The target is a TfoX N-terminal domain-containing protein from Bacteroidota.

Target sequence: MSYNQRLADRVRELLEDRDDVTEKAMFSGICFMVDEKMCICVTSTGLLCRVGASKAEEKLENTNCRQMINNGRTMKDFVYVDDTDVEKQQELRYWLSLCLEFNPLAKSSKKKK

Starting nanobody (VHH), numbered sequentially along the chain: QLQLQESGPGLVKPSETLSLTCTVSGGSVRIKVYYWGWIRQPPGKGLEWIGHIDSSGSTDYNPSLENRVTISVDTSKNQFSLKLSSVTAADTAVYYCARLVLSFDGIPSVIVRGQGTLVTVSS

The two are predicted to dock like this:
């Protein structure tokens, strides 16, 4: 399955000085795990950002991002961001910073259904 | 856990250069996502952003101060610094170093801040 490899390289570069990052291939892209917790994923069309419910709700109201819906369920911690909305490195840094600030509060994937 | 600590002289004479250092522990100034910056609060006034630097050495300064400000980073010591030249009494303030992110519009937002250090400009 393909994903935006250029965007993934940009995310990888921004995380390269951390020692707690791993990558997991997924059906629709590649997921960057930070402290063994899903942090940000790169899809074929952009990013899946784990920012937490409060920040997700805020960003859905004031930026060009979209709710993640999985099997009819709203995944409240997550938003999709198009690659065209992160063409500048500052834009990508911003979205990744939101993910990194939430990550210590995130629950391990083993405890999610 | 990330901690930021300001150090430097608390008293500076008019026309001289204010010089402060921020020592970072529990994290690294090399992390490319973040910016490292200085803010200040003059007595009885709100916070004023002075400027910031990223891990590559790229800087951005408050236009009202840019002719007098230099921010630098020393990755080997895990520190970053502020120099503000030609100071006057108007530069008396509590100075904070901070880890910042920039909003989509380039507006800095403080995520972690030091305790602050009072710098008084006086003869």

All structures and outcomes here come from computation, and none has been measured by experiment.

## Variant 1: R99P and D105A

The starting design is the first parent, and a parent stays until a variant outranks it. In its CDR3, R99 forms a salt bridge with target E101, and D105 grazes target Q90. R99P with D105A probably impairs predicted binding. The variant cannot be placed reliably on the target, so its contacts are unknown. Proline removes a charge and restricts the backbone, either of which could hurt, but neither change is tested alone.

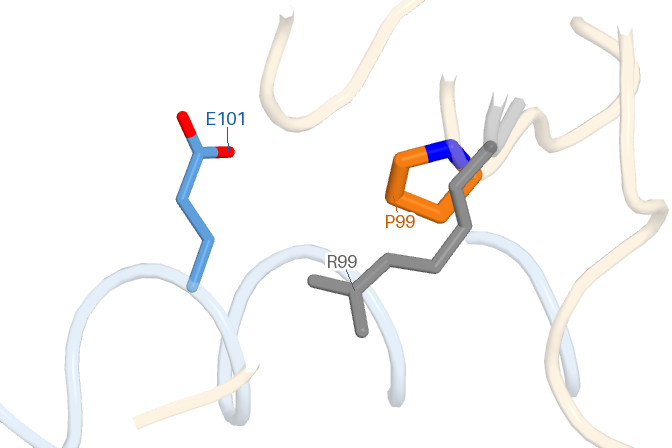
R99P near target E101, with the old side chain in gray, the new one in orange and the target in blue. The close-ups each come from a single predicted structure, whose polar contacts are dashed; the text follows the consensus of the predictions, so the two can differ.

## Variant 2: K32N and Y34N

In CDR1, K32 forms salt bridges with target E13 and E16, lies against L14 and E16, and makes a backbone hydrogen bond to R93. Binder Y34 hydrogen-bonds to target E101. When you put K32N and Y34N into the binder, predicted affinity falls sharply. No dependable model of the complex emerges. Short, neutral asparagine probably replaces neither the charge of lysine nor the reach of tyrosine.

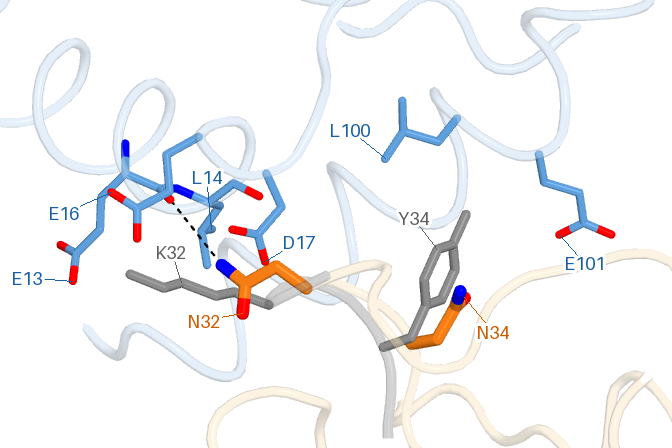
K32N and Y34N with target E13, L14, E16, D17, L100 and E101.

## Variant 3: V101L and S103T

Binder V101 rests against S97 on a target helix, and binder S103 makes a backbone hydrogen bond to target Q90. Together, V101L and S103T compromise predicted affinity. The new contacts are uncertain. Both changes are conservative, but the longer leucine or the branched threonine may fit this stretch of CDR3 poorly.

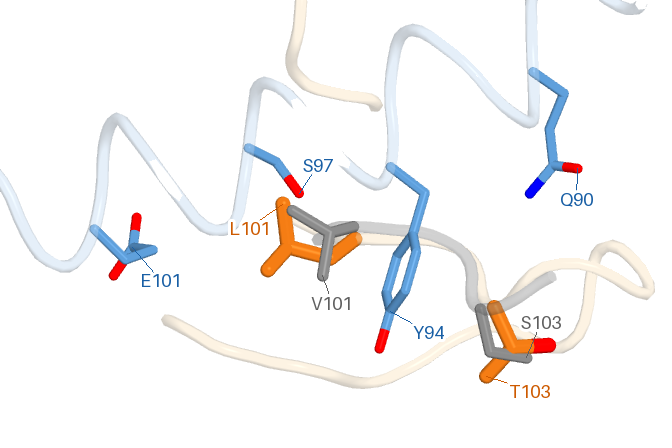
V101L and S103T with target Q90, Y94, S97 and E101.

## Variant 4: D54T and L102G

D54 in CDR2 forms a salt bridge with target R93, while L102 in CDR3 leans on target Q90. The predicted effect of D54T with L102G is impaired binding. With no trustworthy placement, the reason can only be inferred: threonine gives up the charge pairing, and glycine removes a packing surface and may loosen the loop.

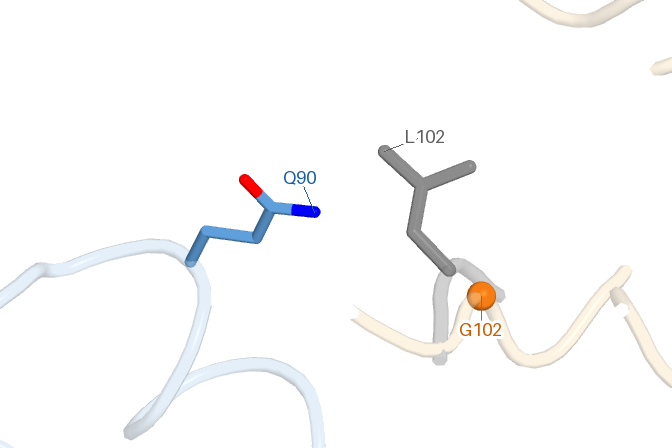
L102G beside target Q90.

## Variant 5: Y35Q and F104N

Y35 in CDR1 lies against target R93 and hydrogen-bonds to it, and F104 in CDR3 contacts target E91. With Y35Q and F104N in the binder, computed affinity falls. The bound arrangement is unresolved. Two aromatic rings give way to smaller amides, so lost packing at either site is a plausible cause.

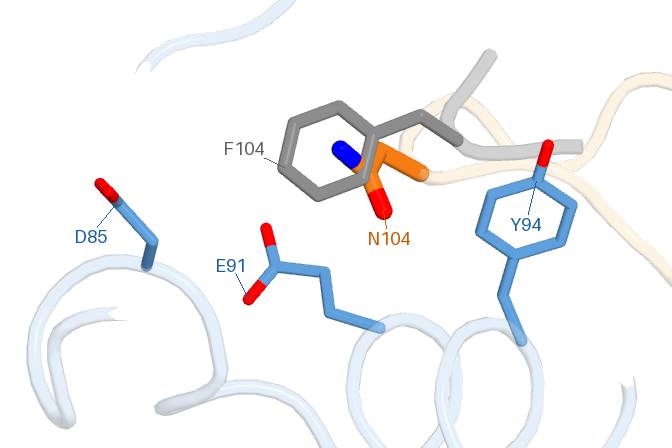
F104N with target D85, E91 and Y94.

## Variant 6: I111R

I111, late in CDR3, sits against target E101. The I111R change compromises this parent's predicted affinity. Arginine next to glutamate looks attractive, but there is no reliable complex to show such a pair forming, and the contacts do not explain the loss.

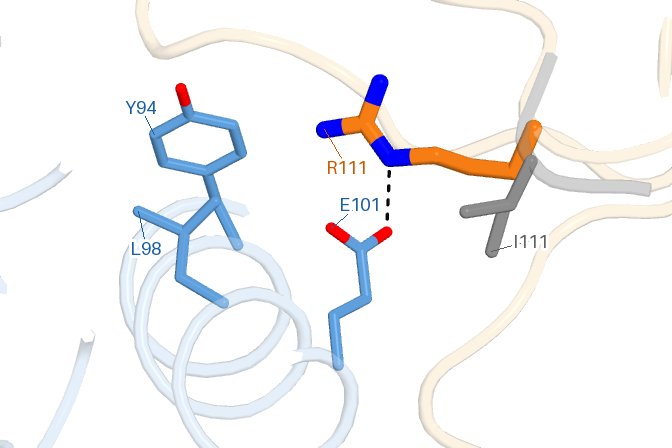
I111R with target Y94, L98 and E101.

## Variant 7: V33R and L102S

V33 in CDR1 nestles among the target's helical residues L14, L96, S97 and L100, and binder L102 touches target Q90. For V33R with L102S, the prediction is a large impairment. The variant has no well-defined position on the target. A long, charged arginine probably suits the leucine-rich patch badly, though the loss of the binder's leucine may contribute.

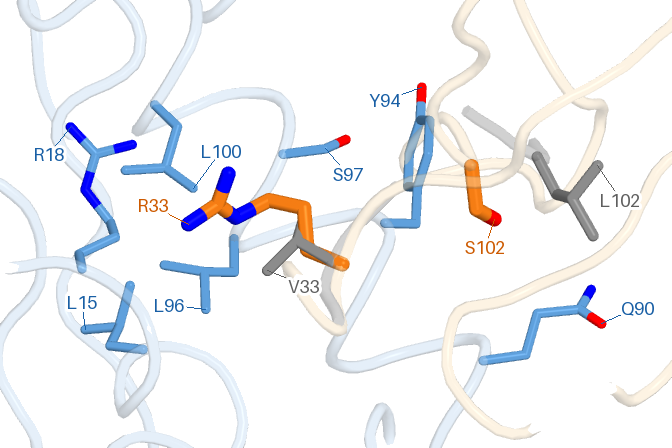
V33R and L102S, overlaid on the parent's pose, with target L15, R18, Q90, Y94, L96, S97 and L100.

## Variant 8: K32F and Y35F

Binder K32 pairs with target E13 and E16, and binder Y35 hydrogen-bonds to target R93. When K32F and Y35F go in, expected affinity falls. The model is too uncertain to assign new contacts. Phenylalanine offers bulk without the lysine's charge or the tyrosine's hydroxyl, which suggests that at least one of those polar groups matters.

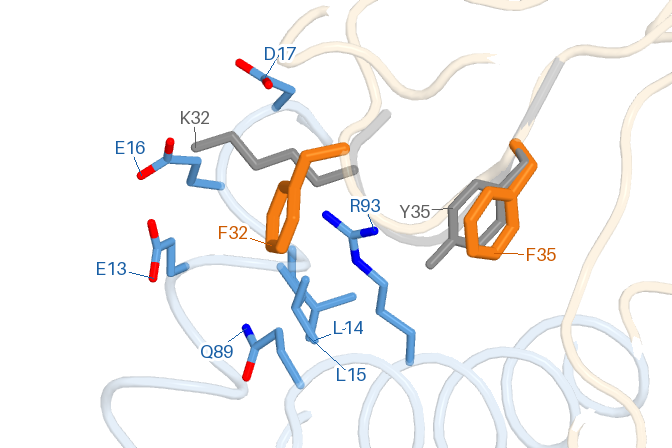
K32F and Y35F, overlaid on the parent's pose, with target residues including E13, L14, E16 and R93.

## Variant 9: V101I and L102Y

In CDR3, V101 touches target S97 and L102 touches target Q90. V101I and L102Y together compromise modelled affinity, and the starting design remains the parent. Where this variant sits is unclear. Both side chains grow, so crowding against the target helix is one possible reason.

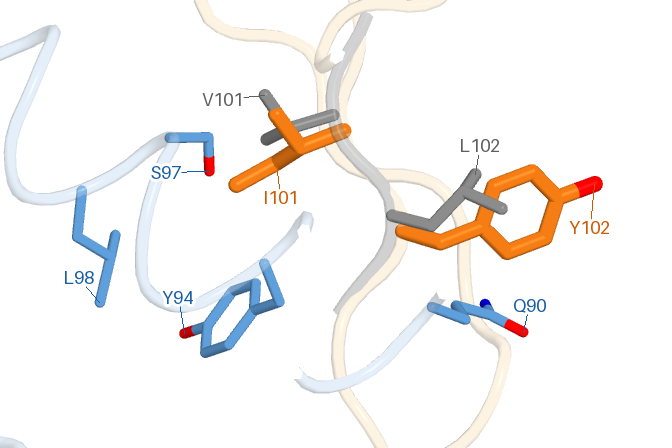
V101I and L102Y with target Q90, Y94, S97 and L98.

## Variant 10: I31T and S103N

I31 in CDR1 rests on D17 in a target loop, and binder S103 has its backbone hydrogen bond to target Q90. I31T with S103N is a probable improvement in predicted binding, and this variant becomes the parent.

T31 only brushes D17, N103 keeps the backbone bond, and binder F104 gains contact with target T63. Asparagine may seat CDR3 better, and threonine may be a more comfortable neighbor for aspartate, but this pair cannot apportion the credit.

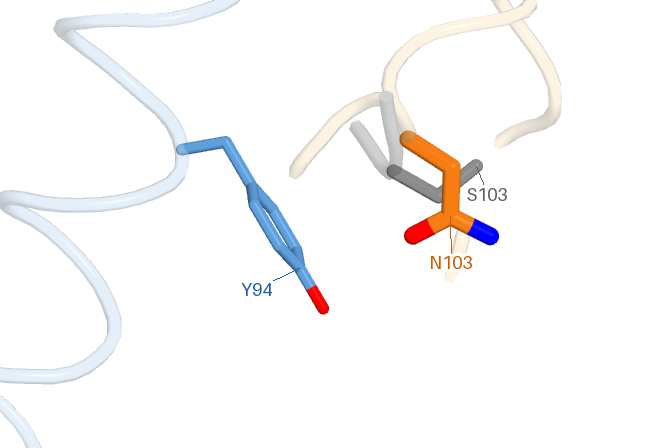
S103N beside target Y94.

## Variant 11: K32F and V101L

In the new parent, K32 still bridges to target E13 and E16, while V101 lies against target Y94. When you put K32F and V101L into the binder, predicted affinity drops steeply. No credible bound structure results. Each change has already appeared in a losing pair, and lost charge, crowding or both could be responsible.

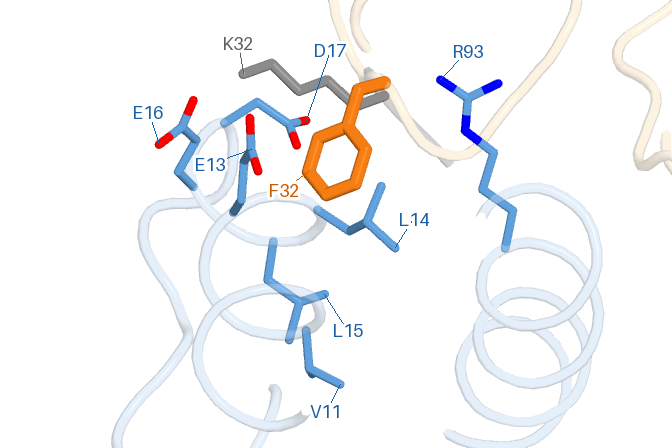
K32F, overlaid on the parent's pose, with target residues including E13, L14, E16 and R93.

## Variant 12: D105K and S109E

Both positions lie in CDR3, where D105 skims target Q90 and S109 has no consistent partner on the target. D105K and S109E greatly boost predicted affinity, and both are carried forward.

K105 makes no lasting target contact, and E109 only just reaches target Y94. Elsewhere, binder Y34 gains packing against target E101, as does binder N103 against target Y94. The new side chains' own contacts do not explain so large a gain. Rearranging the loop's charges may favor a shape that fits better.

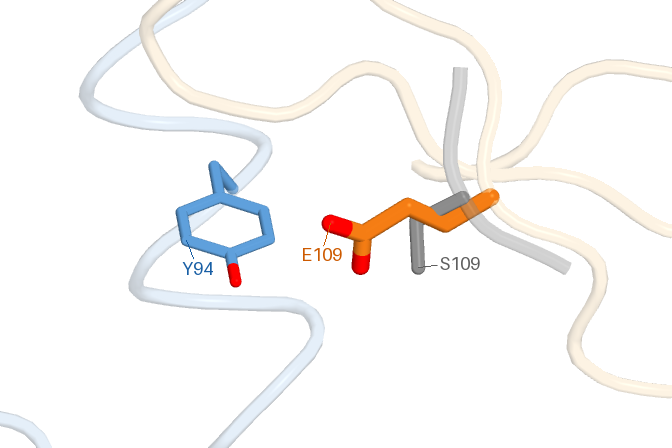
S109E beside target Y94.

## Variant 13: R30H and K32H

R30 in CDR1 lightly touches target D17, and binder K32 holds its salt bridges to target E13 and E16. R30H with K32H is predicted to impair binding.

H30 keeps the light touch, and H32 retains the packing against target L14 and E16 and the backbone bond to R93. The salt bridges disappear, as does the packing of binder Y34 against target E101. Histidine is mostly uncharged at neutral pH, so reduced attraction to this acidic stretch is the likely cost.

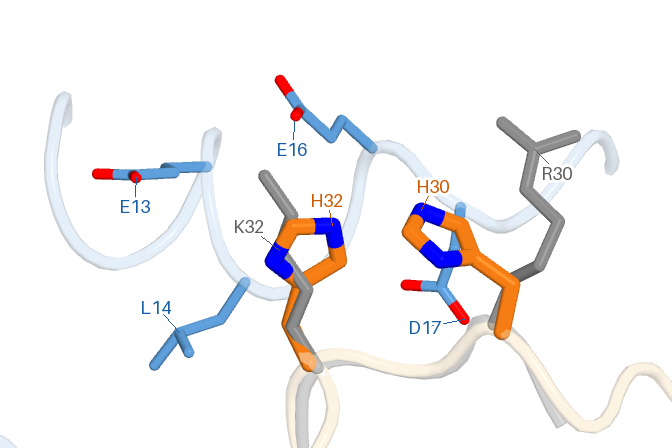
K32H and R30H with target E13, L14, E16 and D17.

## Variant 14: N103S

Binder N103 makes the backbone bond to target Q90 and lies against target Y94. When N103S restores the starting residue, computed affinity falls. Serine keeps the bond but loses the Y94 contact. This single change supports keeping asparagine, probably because its larger side chain reaches the ring.

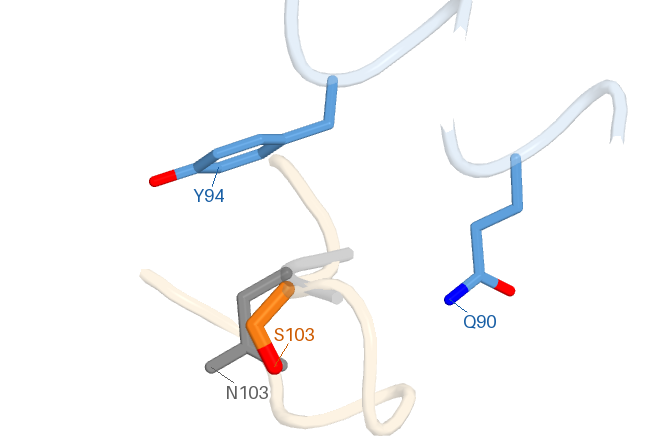
N103S with target Q90 and Y94.

## Variant 15: Y34N and F104W

Binder Y34 both hydrogen-bonds to and presses against target E101, while binder F104 fits among target T63, E91, Y94 and W95. Y34N and F104W severely compromise predicted affinity. The new contacts cannot be read with confidence. Both variants containing Y34N fare very badly, which casts suspicion on it, but tryptophan may also be too large for the phenylalanine's site.

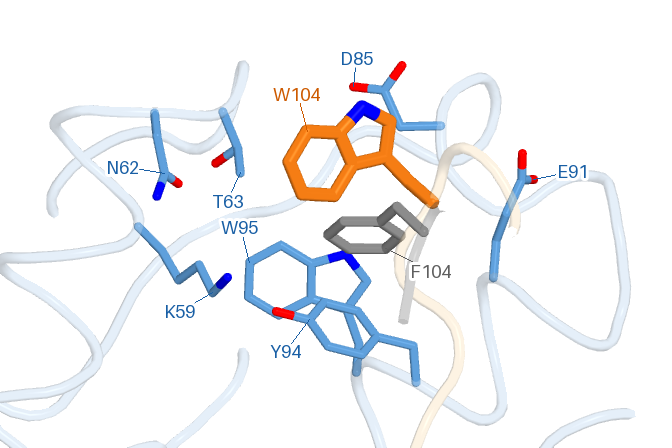
F104W with target residues including T63, E91, Y94 and W95.

## Variant 16: T31S

Binder T31 has only glancing contact with target D17. For predicted binding, T31S is a probable wash, and the parent keeps threonine. Serine touches D17 just as lightly, which suggests that the methyl group contributes little at this edge of the interface.

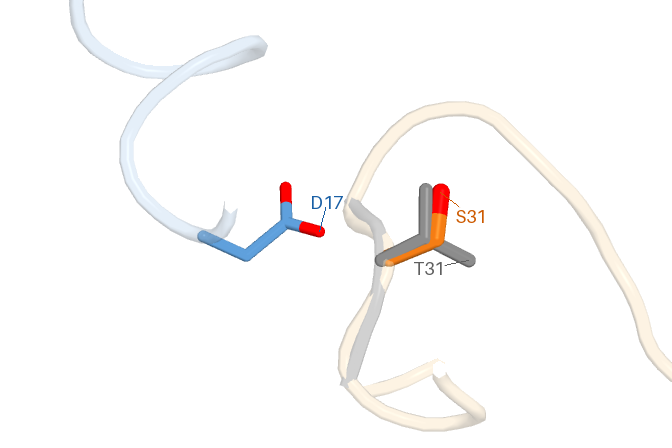
T31S beside target D17.

## Variant 17: I111R

Binder I111 still rests against target E101. When you put I111R into this parent, predicted affinity rises, and the change is kept.

R111 preserves the packing, adds a salt bridge to E101 and hydrogen-bonds to target S97. Binder E109 also settles against target Y94. The same change loses in variant 6, so its value depends on the background. Nearby E109 may help orient the arginine or balance its charge, although the two parents also differ at positions 31, 103 and 105.

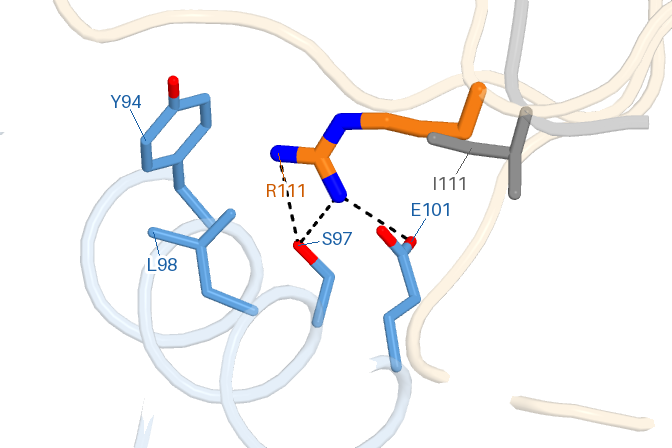
I111R with target Y94, S97, L98 and E101.

## What this target wants from a binder

The best design overall is variant 17: QLQLQESGPGLVKPSETLSLTCTVSGGSVRTKVYYWGWIRQPPGKGLEWIGHIDSSGSTDYNPSLENRVTISVDTSKNQFSLKLSSVTAADTAVYYCARLVLNFKGIPEVRVRGQGTLVTVSS

It carries I31T, S103N, D105K, S109E and I111R, ranks far above the start, and has a confidently predicted interface.

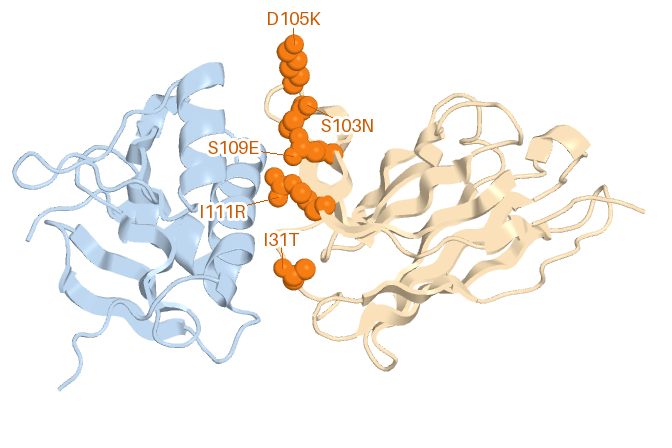
The whole final complex, with the target in pale blue, the binder in pale orange and the side chains that differ from the start as orange spheres.

In CDR1, the predictions favor a long, positive side chain at 32 for target E16, and a compact hydrophobic one at 33 for target L96, S97 and L100. They favor tyrosines at 34 and 35, which hydrogen-bond to target E101 and R93 respectively. Position 31 accepts serine about as well as threonine.

In CDR3, they favor surrounding target Y94 with binder V101, F104 and E109, with the phenylalanine also reaching target T63, E91 and W95. Asparagine is preferred to serine at 103, although both make the backbone bond to target Q90. K105 and E109 are best kept together, since their benefit is seen only as a pair. With the other retained changes in place, arginine at 111 is favored for engaging target S97 and E101.

The predictions argue against removing the charge at binder position 32, putting arginine at 33, trading the interface aromatics for small amides, or enlarging 101 or 104. Variants that replace binder D54, R99 or L102 also lose, though these residues are not among the final design's main contacts. All of these cautions come from paired changes, so the cost of each one alone remains uncertain.